# Side-chain swaps in a minibinder against a secreted lipoprotein

The target is a secreted protein or lipoprotein, or possibly one domain of it: MRTRHPRRWTTCLVIAAVAGAAAGCGDGSGPAAGPPARKATDPRQPSADERAAEQAALRAYAGYLDASREASRASDPRHPALARFLADPLLTRVRVTLDQARRHGAVRTGTLRSDPTVTSVSLDTAPPTVDIQDCLDATAYRLVYAKDKRVVPGSGGGRHLATATATRYPDGRWLISTGAAHEDQPC

The starting binder has 63 residues: VSLENLSPKERREYLERLRREVKEFKRLFEKMYEMGKKEERGGKSSAEEKEVLKQAGEYVAFV

Backbone model:
């Protein structure tokens, strides 16, 4: 998996102060940079809007995981936090999953660990989206029958790739609209 | 995925696919829970059944 350092939006390619030429205003990039010519709207530099979208998307993703955990403790498909962070089709999928668990007396217990990164930002689309990738550790996150705490067979639990898309809606909120666990891709 | 970027035909096809996915989720969940009941009564599961149930769990792994 390719790793992008989180400071790529700081335009490290155009910062060449290490070149020792102090005549430039902090940017001595070798290929073509004149120090005073670096523009605030450089296409390779992430905009303030893009950085804000990344942070809003990561907050929505954290809220989605927390809302799912809270709802899963009682298998409550109408838990109010779900709609605060999720949108369709993911909201519907999560609600169906919780309703089926409730019908069978099953709940989640334990912990879920997350370390997400943003893999794509698309602000010029309608609607705007941010793609998220996560190495999700569900090894201690169990689906159990509430009566005896026995693990439901086949219910998963591993350390694996998860992906999600955050979408910005007309009211300005970022909500997680799709998400998937890829248990065949351990991490 | 954004539905607003889809034509009316594409949106209709997407919603139909979603309804089919929900139906398959319900079927796979029911099979997963029936497996648990079978094991409580001392029954055994085939390797093929265990693989299908593993795939069902992946659909819903963190909910």
């Amino acid at each position: 998996m390719r790793t992008r350092h989180p400071r790529r939006w700081t335009t490290c390619l155009v910062i060449a102060a290490v070149a020792g030429a102090a005549a430039g205003c902090g940017d001595g990039s070798g290929p073509a940079a004149g120090p005073p010519a670096r523009k605030a709207t450089d296409p390779r530099q992430p905009s303030a809007d893009e950085r804000a979208a990344e942070q809003a998307a990561l907050r929505a993703y954290a809220g989605y995981l927390d809302a799912s955990r809270e709802a899963s403790r009682a298998s409550d498909p109408r838990h109010p936090a779900l709609a605060r962070f999720l949108a369709d089709p993911l909201l519907t999928r999560v609600r169906v999953t919780l309703d089926q668990a409730r019908r069978h007396g099953a709940v989640r217990t334990g912990t879920l660990r997350s370390d997400p990164t943003v893999t794509s930002v698309s602000l010029d689309t309608a609607p705007p989206t941010v793609d998220i990738q996560d190495c999700l550790d569900a090894t201690a996150y169990r689906l159990v029958y509430a009566k005896d705490k026995r693990v439901v067979p086949g219910s998963g639990g591993g350390r694996h790739l998860a992906t999600a898309t955050a979408t910005r809606y007309p009211d300005g909120r970022w909500l997680i609209s799709t998400g998937a666990a890829h248990e065949d891709q351990p991490c | 995925v954004s539905l607003e970027n889809l034509s009316p035909k594409e949106r209709r096809e997407y919603l139909e696919r979603l309804r089919r996915e929900v139906k398959e989720f319900k079927r796979l969940f029911e099979k997963m829970y029936e497996m648990g009941k079978k094991e409580e009564r001392g029954g055994k599961s085939s390797a093929e059944e265990k693989e299908v149930l593993k795939q069902a769990g992946e659909y819903v792994a963190f909910v």

The site includes a target helix running from about P89 to H104, neighbouring strands, and a loop bearing R150 to S155. The binder's first helix lies along the target helix and reaches that loop, while its second helix and tail meet target residues including Y64, R108 and A180.

All structures and outcomes here are computed, so each verdict describes a predicted interface that no experiment supports. Each mutant is made from and compared with the reference, the best design so far.

## 1. Positions 18 and 25

In the binder's first helix, L18 rests against target P89 and F25 against target R93. What follows from swapping L to F at position 18 and F to M at position 25?

Result: The mutant is strongly favored by the calculation and becomes the reference. F18 covers target P89 and T92, while M25 meets target R93 and V96. A broader ring and a flexible chain may fit this helical surface better, though their contributions cannot be separated.

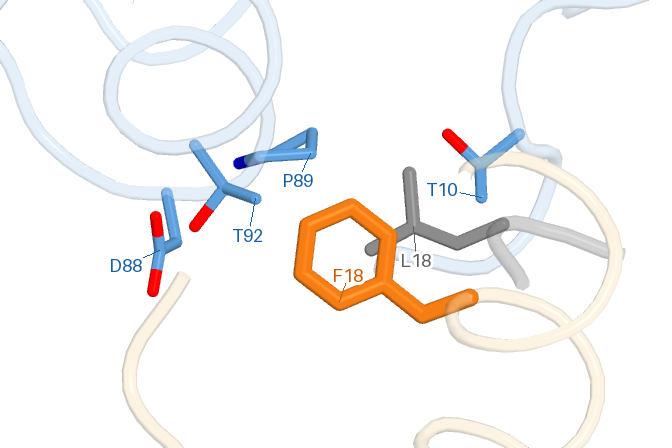
L to F at position 18, with the old side chain gray, the new one orange, and target T10, D88, P89 and T92 blue. Throughout, dashed lines are the polar contacts of just the one model drawn; the text goes by what most predictions agree on, which may be fewer bonds.

## 2. Position 29

Binder F29 lies across target V96, T97 and Q100. What does F to D at position 29 do?

Result: The swap is predicted to be severely damaging, and the binder can no longer be placed reliably. Aspartate probably removes nonpolar cover from the target helix and adds a charge that is costly to bury.

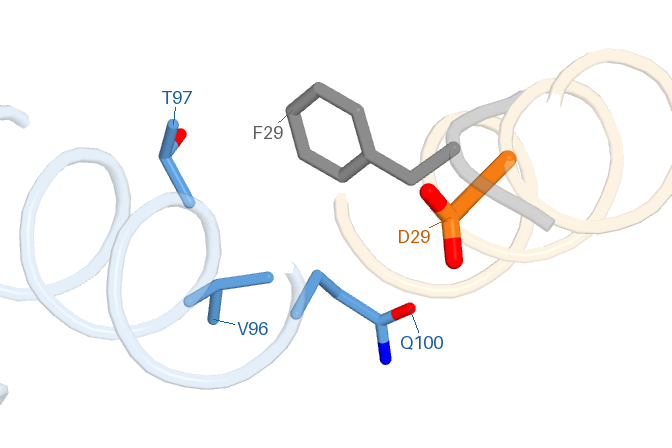
F to D at position 29, overlaid on the earlier pose beside target V96, T97 and Q100.

## 3. Position 10

E10, early in the binder's first helix, has no lasting target contact. How does E to W at position 10 fare?

Result: It is predicted to be neutral, and the reference stays. Tryptophan finds no regular partner either, so its large ring apparently adds nothing.

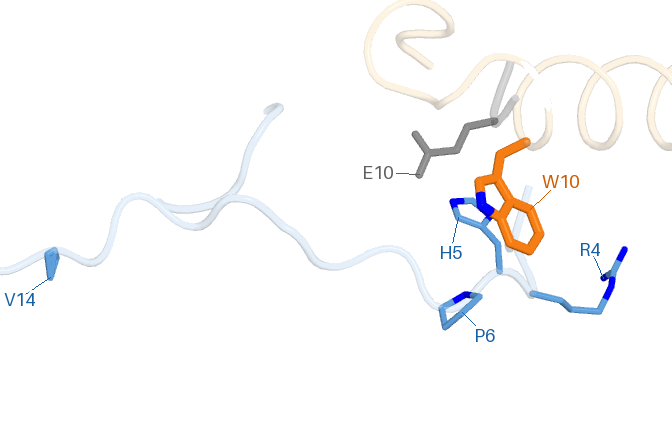
E to W at position 10, with target R4, H5, P6 and V14.

## 4. Positions 4 and 10

Neither E4 nor E10 of the binder consistently touches the target. What about E to Q at position 4 with E to F at position 10?

Result: The pair is predicted to be tolerated but is not kept. Both new residues stay unengaged, suggesting that these charges matter little.

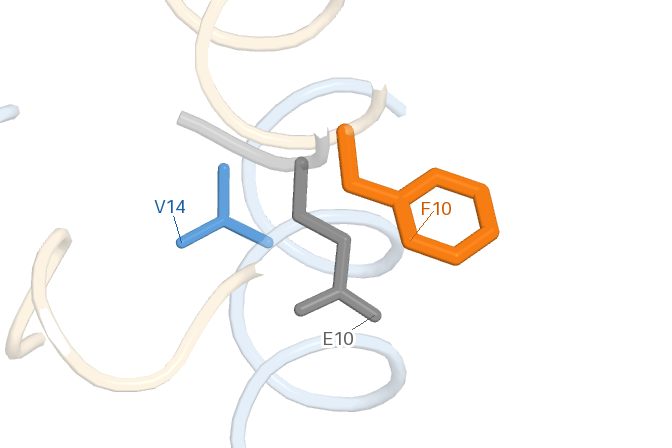
E to F at position 10, with target V14.

## 5. Positions 33 and 55

Binder Y33 nestles among target Q100, A101, H104, A106, Y145 and V152, while binder Q55 has no stable partner. What is the effect of Y to M at position 33 with Q to D at position 55?

Result: This is a poorer predicted binder. M33 retains only target H104, Y145 and V152, D55 grazes target H5, and the binder shifts. Methionine may fill the space between helix and loop less well than a flat ring, although D55 could contribute.

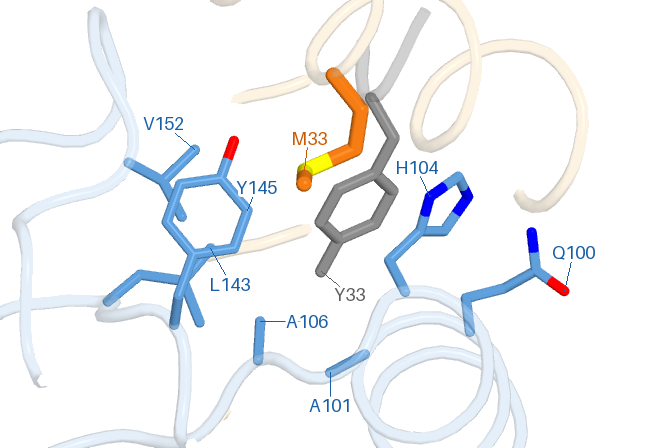
Y to M at position 33, among target Q100, H104, Y145 and V152.

## 6. Position 45

S45, in the loop between the binder's helices, makes no persistent target contact. What happens with S to F at position 45?

Result: The swap is predicted to be beneficial and is carried forward. F45 now rests on target P153. Aromatic rings pair well with proline rings, which likely explains the gain.

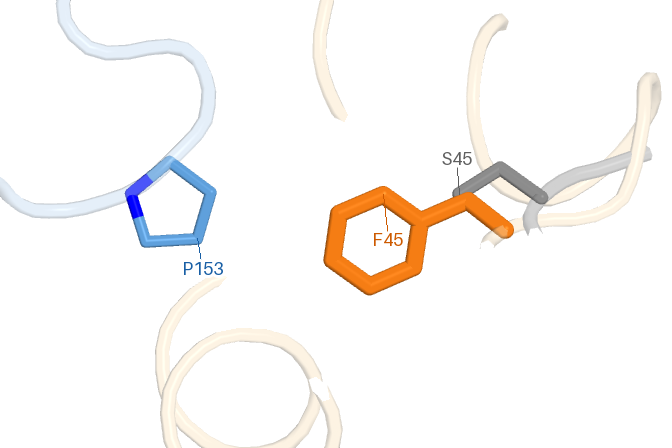
S to F at position 45, with target P153.

## 7. Positions 40 and 51

Binder E40 forms a salt bridge with target R150 but sits near the negative target D148; binder E51 is unengaged. How does E to K at both positions 40 and 51 compare?

Result: The change is predicted to be neutral, leaving the reference in place. K40 bridges to D148 and still touches R150, while K51 stays free. Trading one salt bridge for another plausibly evens out.

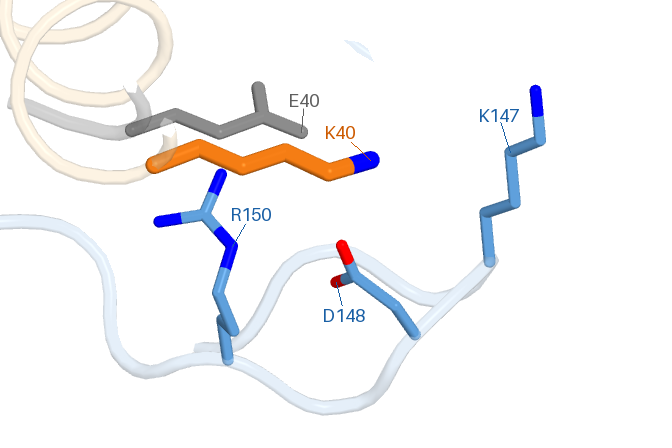
E to K at position 40, near target K147, D148 and R150.

## 8. Positions 5 and 32

Binder M32 touches target V152, and binder N5 has no regular partner. What comes of N to D at position 5 with M to F at position 32?

Result: The calculation disfavors this mutant. D5 remains unengaged and F32 adds target G154 and S155, but the binder moves, and its G36 loses a backbone hydrogen bond to target R150. The rigid ring may disturb the fit against this loop, though neither swap is tested alone.

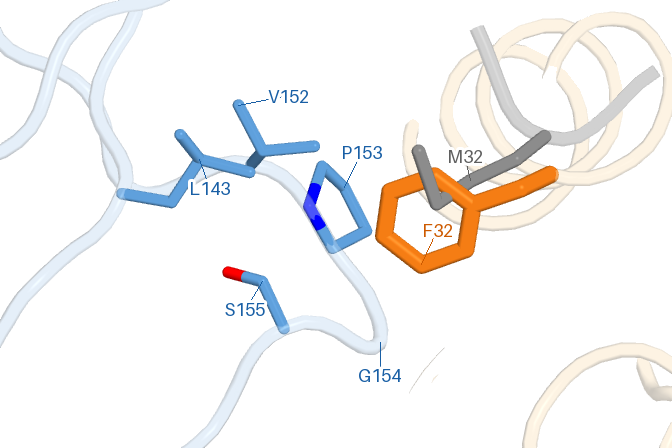
M to F at position 32, beside target L143 and V152 through S155.

## 9. Positions 30 and 51

Binder E30 only brushes target Q100 and H104, and binder E51 lacks a lasting contact. What does E to R at both positions 30 and 51 bring?

Result: Both reversals together are predicted to be tolerated, and neither is kept. R30 brushes the same residues and R51 stays free, so charge here seems to matter little.

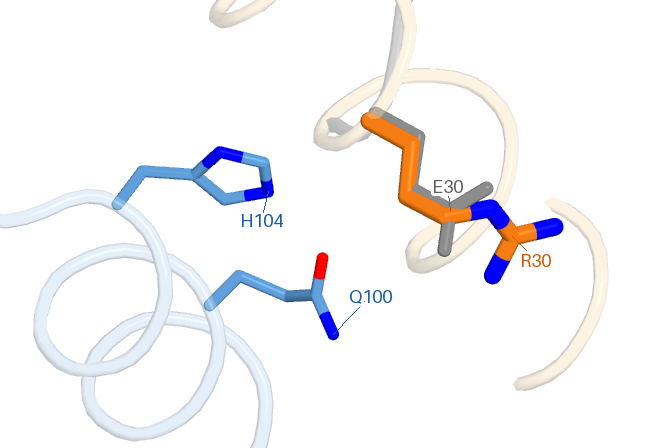
E to R at position 30, near target Q100 and H104.

## 10. Positions 6 and 53

L53, in the binder's second helix, lies against target P153 and G154; binder L6 has no settled contact. How does L to H at position 6 with L to F at position 53 fare?

Result: The mutant is a far poorer predicted binder. H6 finds no partner, F53 keeps only G154, and the binder shifts, losing its G36 hydrogen bond to target R150. A ring may fit this loop worse than leucine, but H6 could share the blame.

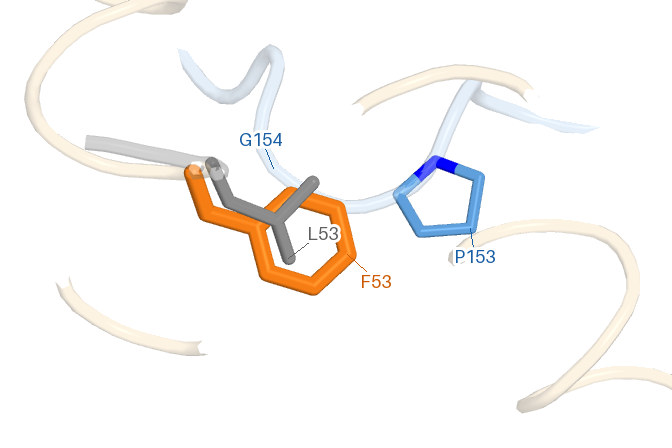
L to F at position 53, beside target P153 and G154.

## 11. Positions 25 and 33

Binder M25 touches target R93 and V96, and binder Y33 sits between the target's helix and loop. What follows from M to Q at position 25 with Y to F at position 33?

Result: The pair is predicted to be deleterious. Q25 hydrogen-bonds to target T97 and the R93 backbone, while F33 keeps tyrosine's neighbours and adds a backbone hydrogen bond to target Y145. Some packing is lost elsewhere, but the contacts give no clear explanation.

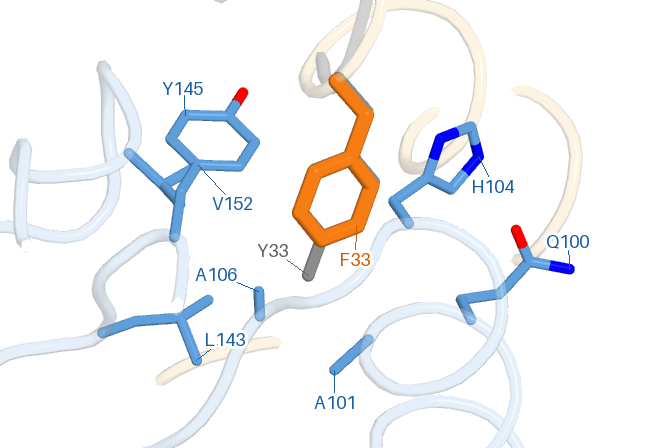
Y to F at position 33, among target Q100, H104, Y145 and V152.

## 12. Positions 26 and 62

Binder K26 touches target V96. Binder F62 meets target Y64, A162 and G179 through A181, with a backbone hydrogen bond to Y64. What about K to N at position 26 with F to L at position 62?

Result: This is a better predicted binder and becomes the reference. N26 hydrogen-bonds to target Q100, as binder E30 now does. L62 keeps the backbone bond and settles against target L90, R93, G179 and A180. The polar pairing, leucine's fit or both may be responsible.

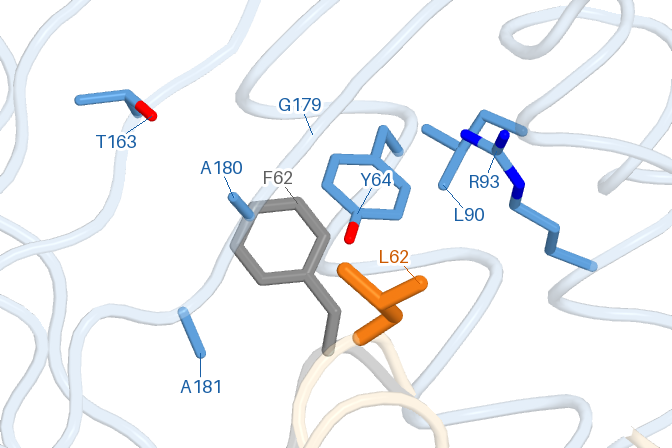
F to L at position 62, with target Y64, L90, R93, G179 and A180.

## 13. Positions 5 and 29

Binder N5 grazes target A126 and P127, while binder F29 covers target T97 and Q100. What is the effect of N to F at position 5 with F to N at position 29?

Result: The mutant is heavily disfavored by the calculation, which finds no dependable placement. The resemblance to mutant 2 suggests that losing the ring hurts even without an added charge, although F5 may also matter.

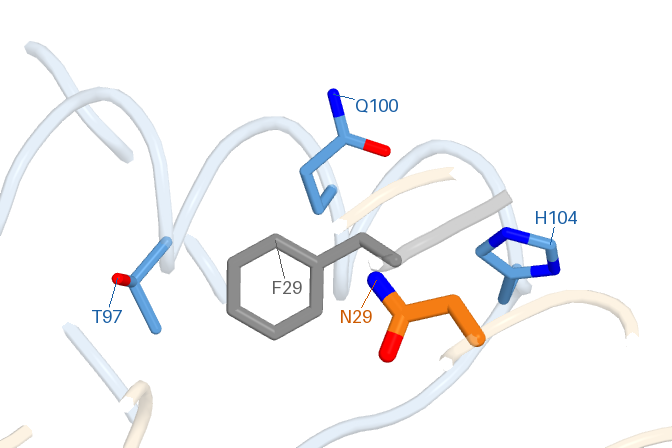
F to N at position 29, with target T97, Q100 and H104.

## 14. Positions 2 and 35

Binder S2 lightly touches target P127, and binder M35 skims target P153. How does S to I at position 2 with M to L at position 35 compare?

Result: The pair is predicted to be advantageous, and both swaps are kept. I2 lies against target P127, Y169 and P170, while L35 still only skims P153. The new hydrophobic patch is a plausible cause, though neither swap is isolated.

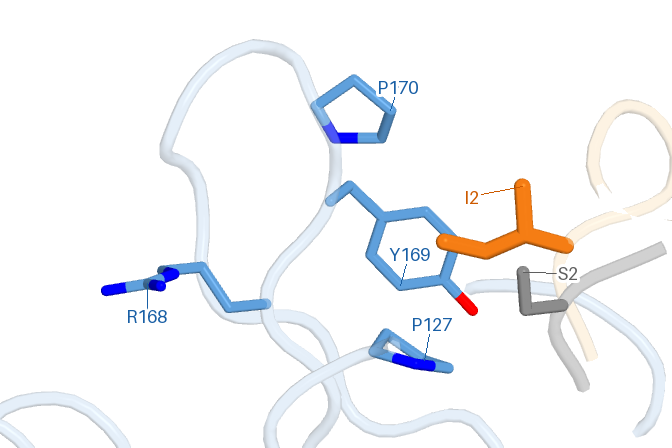
S to I at position 2, beside target P127, R168, Y169 and P170.

## 15. Positions 33 and 53

Binder Y33 occupies the pocket around target H104 and Y145, and binder L53 meets target P153 and G154. What happens with Y to E at position 33 and L to Y at position 53?

Result: The combination is predicted to be highly deleterious. Y53 keeps leucine's partners, but E33 scarcely reaches H104 and Y145. The binder shifts and its I2 leaves its patch. Glutamate probably suits this largely nonpolar pocket poorly, and the bulk of Y53 may add to the cost.

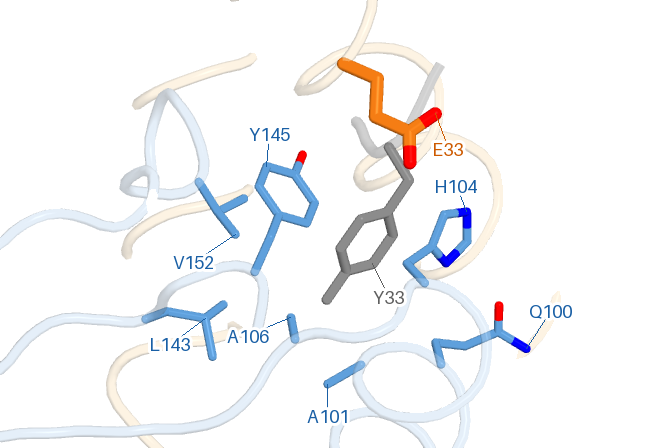
Y to E at position 33, among target Q100, H104, Y145 and V152.

## 16. Positions 1 and 32

Binder V1 brushes target D88 and Y169, and binder M32 touches target V152. What comes of V to Y at position 1 with M to W at position 32?

Result: A much poorer predicted binder emerges. Y1 meets target Y169 and P170 and hydrogen-bonds to D171 and R173. W32 spreads over target L143, V152 and S155 and bonds to the P153 backbone. Yet binder I2 loses its patch, so Y1 may displace it, or W32 may crowd the loop.

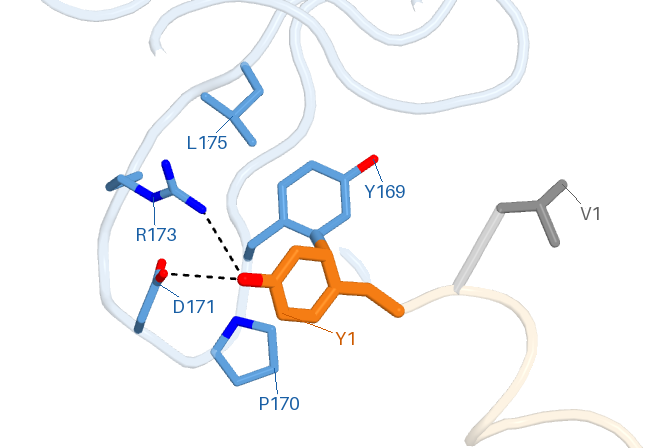
V to Y at position 1, with the old binder overlaid on the new pose near target Y169, P170, D171 and R173.

## 17. Position 25

Binder M25 rests against target R93 and V96. What does M to Q at position 25 do alone?

Result: It is predicted to be neutral, and M25 stays. Q25 keeps both contacts and hydrogen-bonds to target T97 and the R93 backbone, perhaps offsetting the cost of burying an amide. This points to the lost Y33 hydroxyl as the likelier problem in mutant 11, although the reference has since changed.

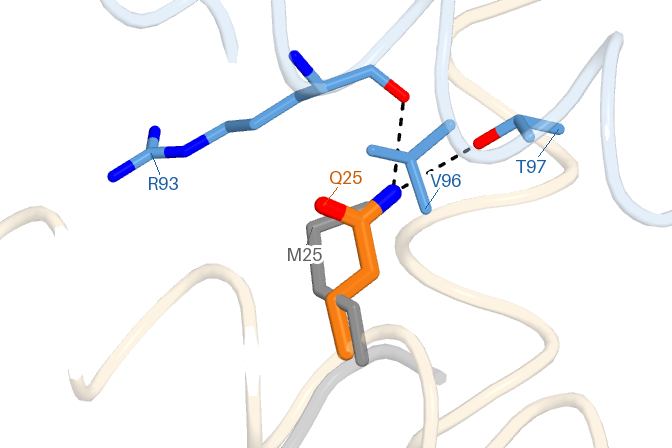
M to Q at position 25, beside target R93, V96 and T97.

## 18. Positions 5 and 29

Binder N5 grazes target A126, and binder F29 covers target V96, T97 and Q100. How does N to L at position 5 with F to S at position 29 fare?

Result: The pair is predicted to be very damaging. S29 has no lasting contact, and the binder moves so that its L5 meets target Q100 and H104. As in mutants 2 and 13, losing the ring probably removes an anchor.

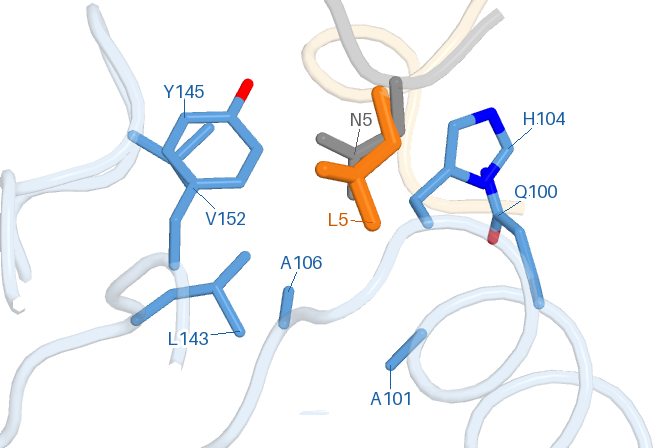
N to L at position 5, with the old binder overlaid on the new pose near target Q100, H104 and Y145.

## What this target wants from a binder

The best design is mutant 14, a far better predicted binder than the start, carrying I2, F18, M25, N26, L35, F45 and L62: VILENLSPKERREYLERFRREVKEMNRLFEKMYELGKKEERGGKFSAEEKEVLKQAGEYVALV

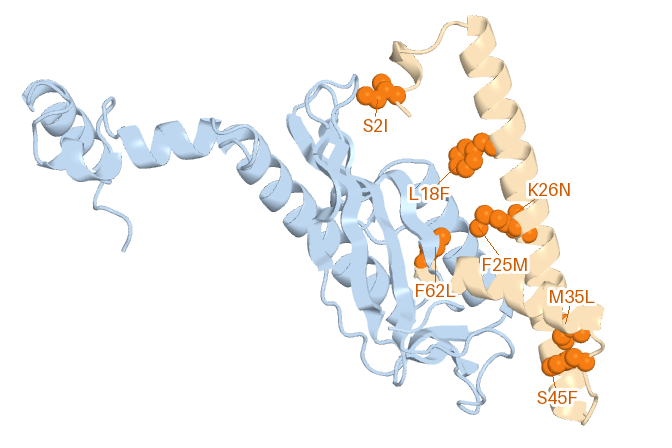
The final complex, with the target pale blue, the binder pale orange and side chains that differ from the start as orange spheres.

The predictions favor an aromatic centre, with binder F29 on the target helix and binder Y33 between that helix and the loop. Every mutant replacing either fares worse, though only position 29 is tested alone. Along the same helix, they favor binder F18 together with methionine or glutamine at position 25, and N26, bonded to target Q100, together with L62 near the binder's far end.

At the edges, the predictions favor nonpolar side chains against target prolines: binder F45 on P153 and, less certainly, binder I2 by P127 and P170. Charge reversals at binder positions 30, 40 and 51 change little, as do aromatic rings at position 10.

The predictions argue against small polar residues at position 29 and, on the evidence of paired swaps, against aromatic rings in place of binder M32 or L53. Added contacts seem to be of little use when they unseat those already in place.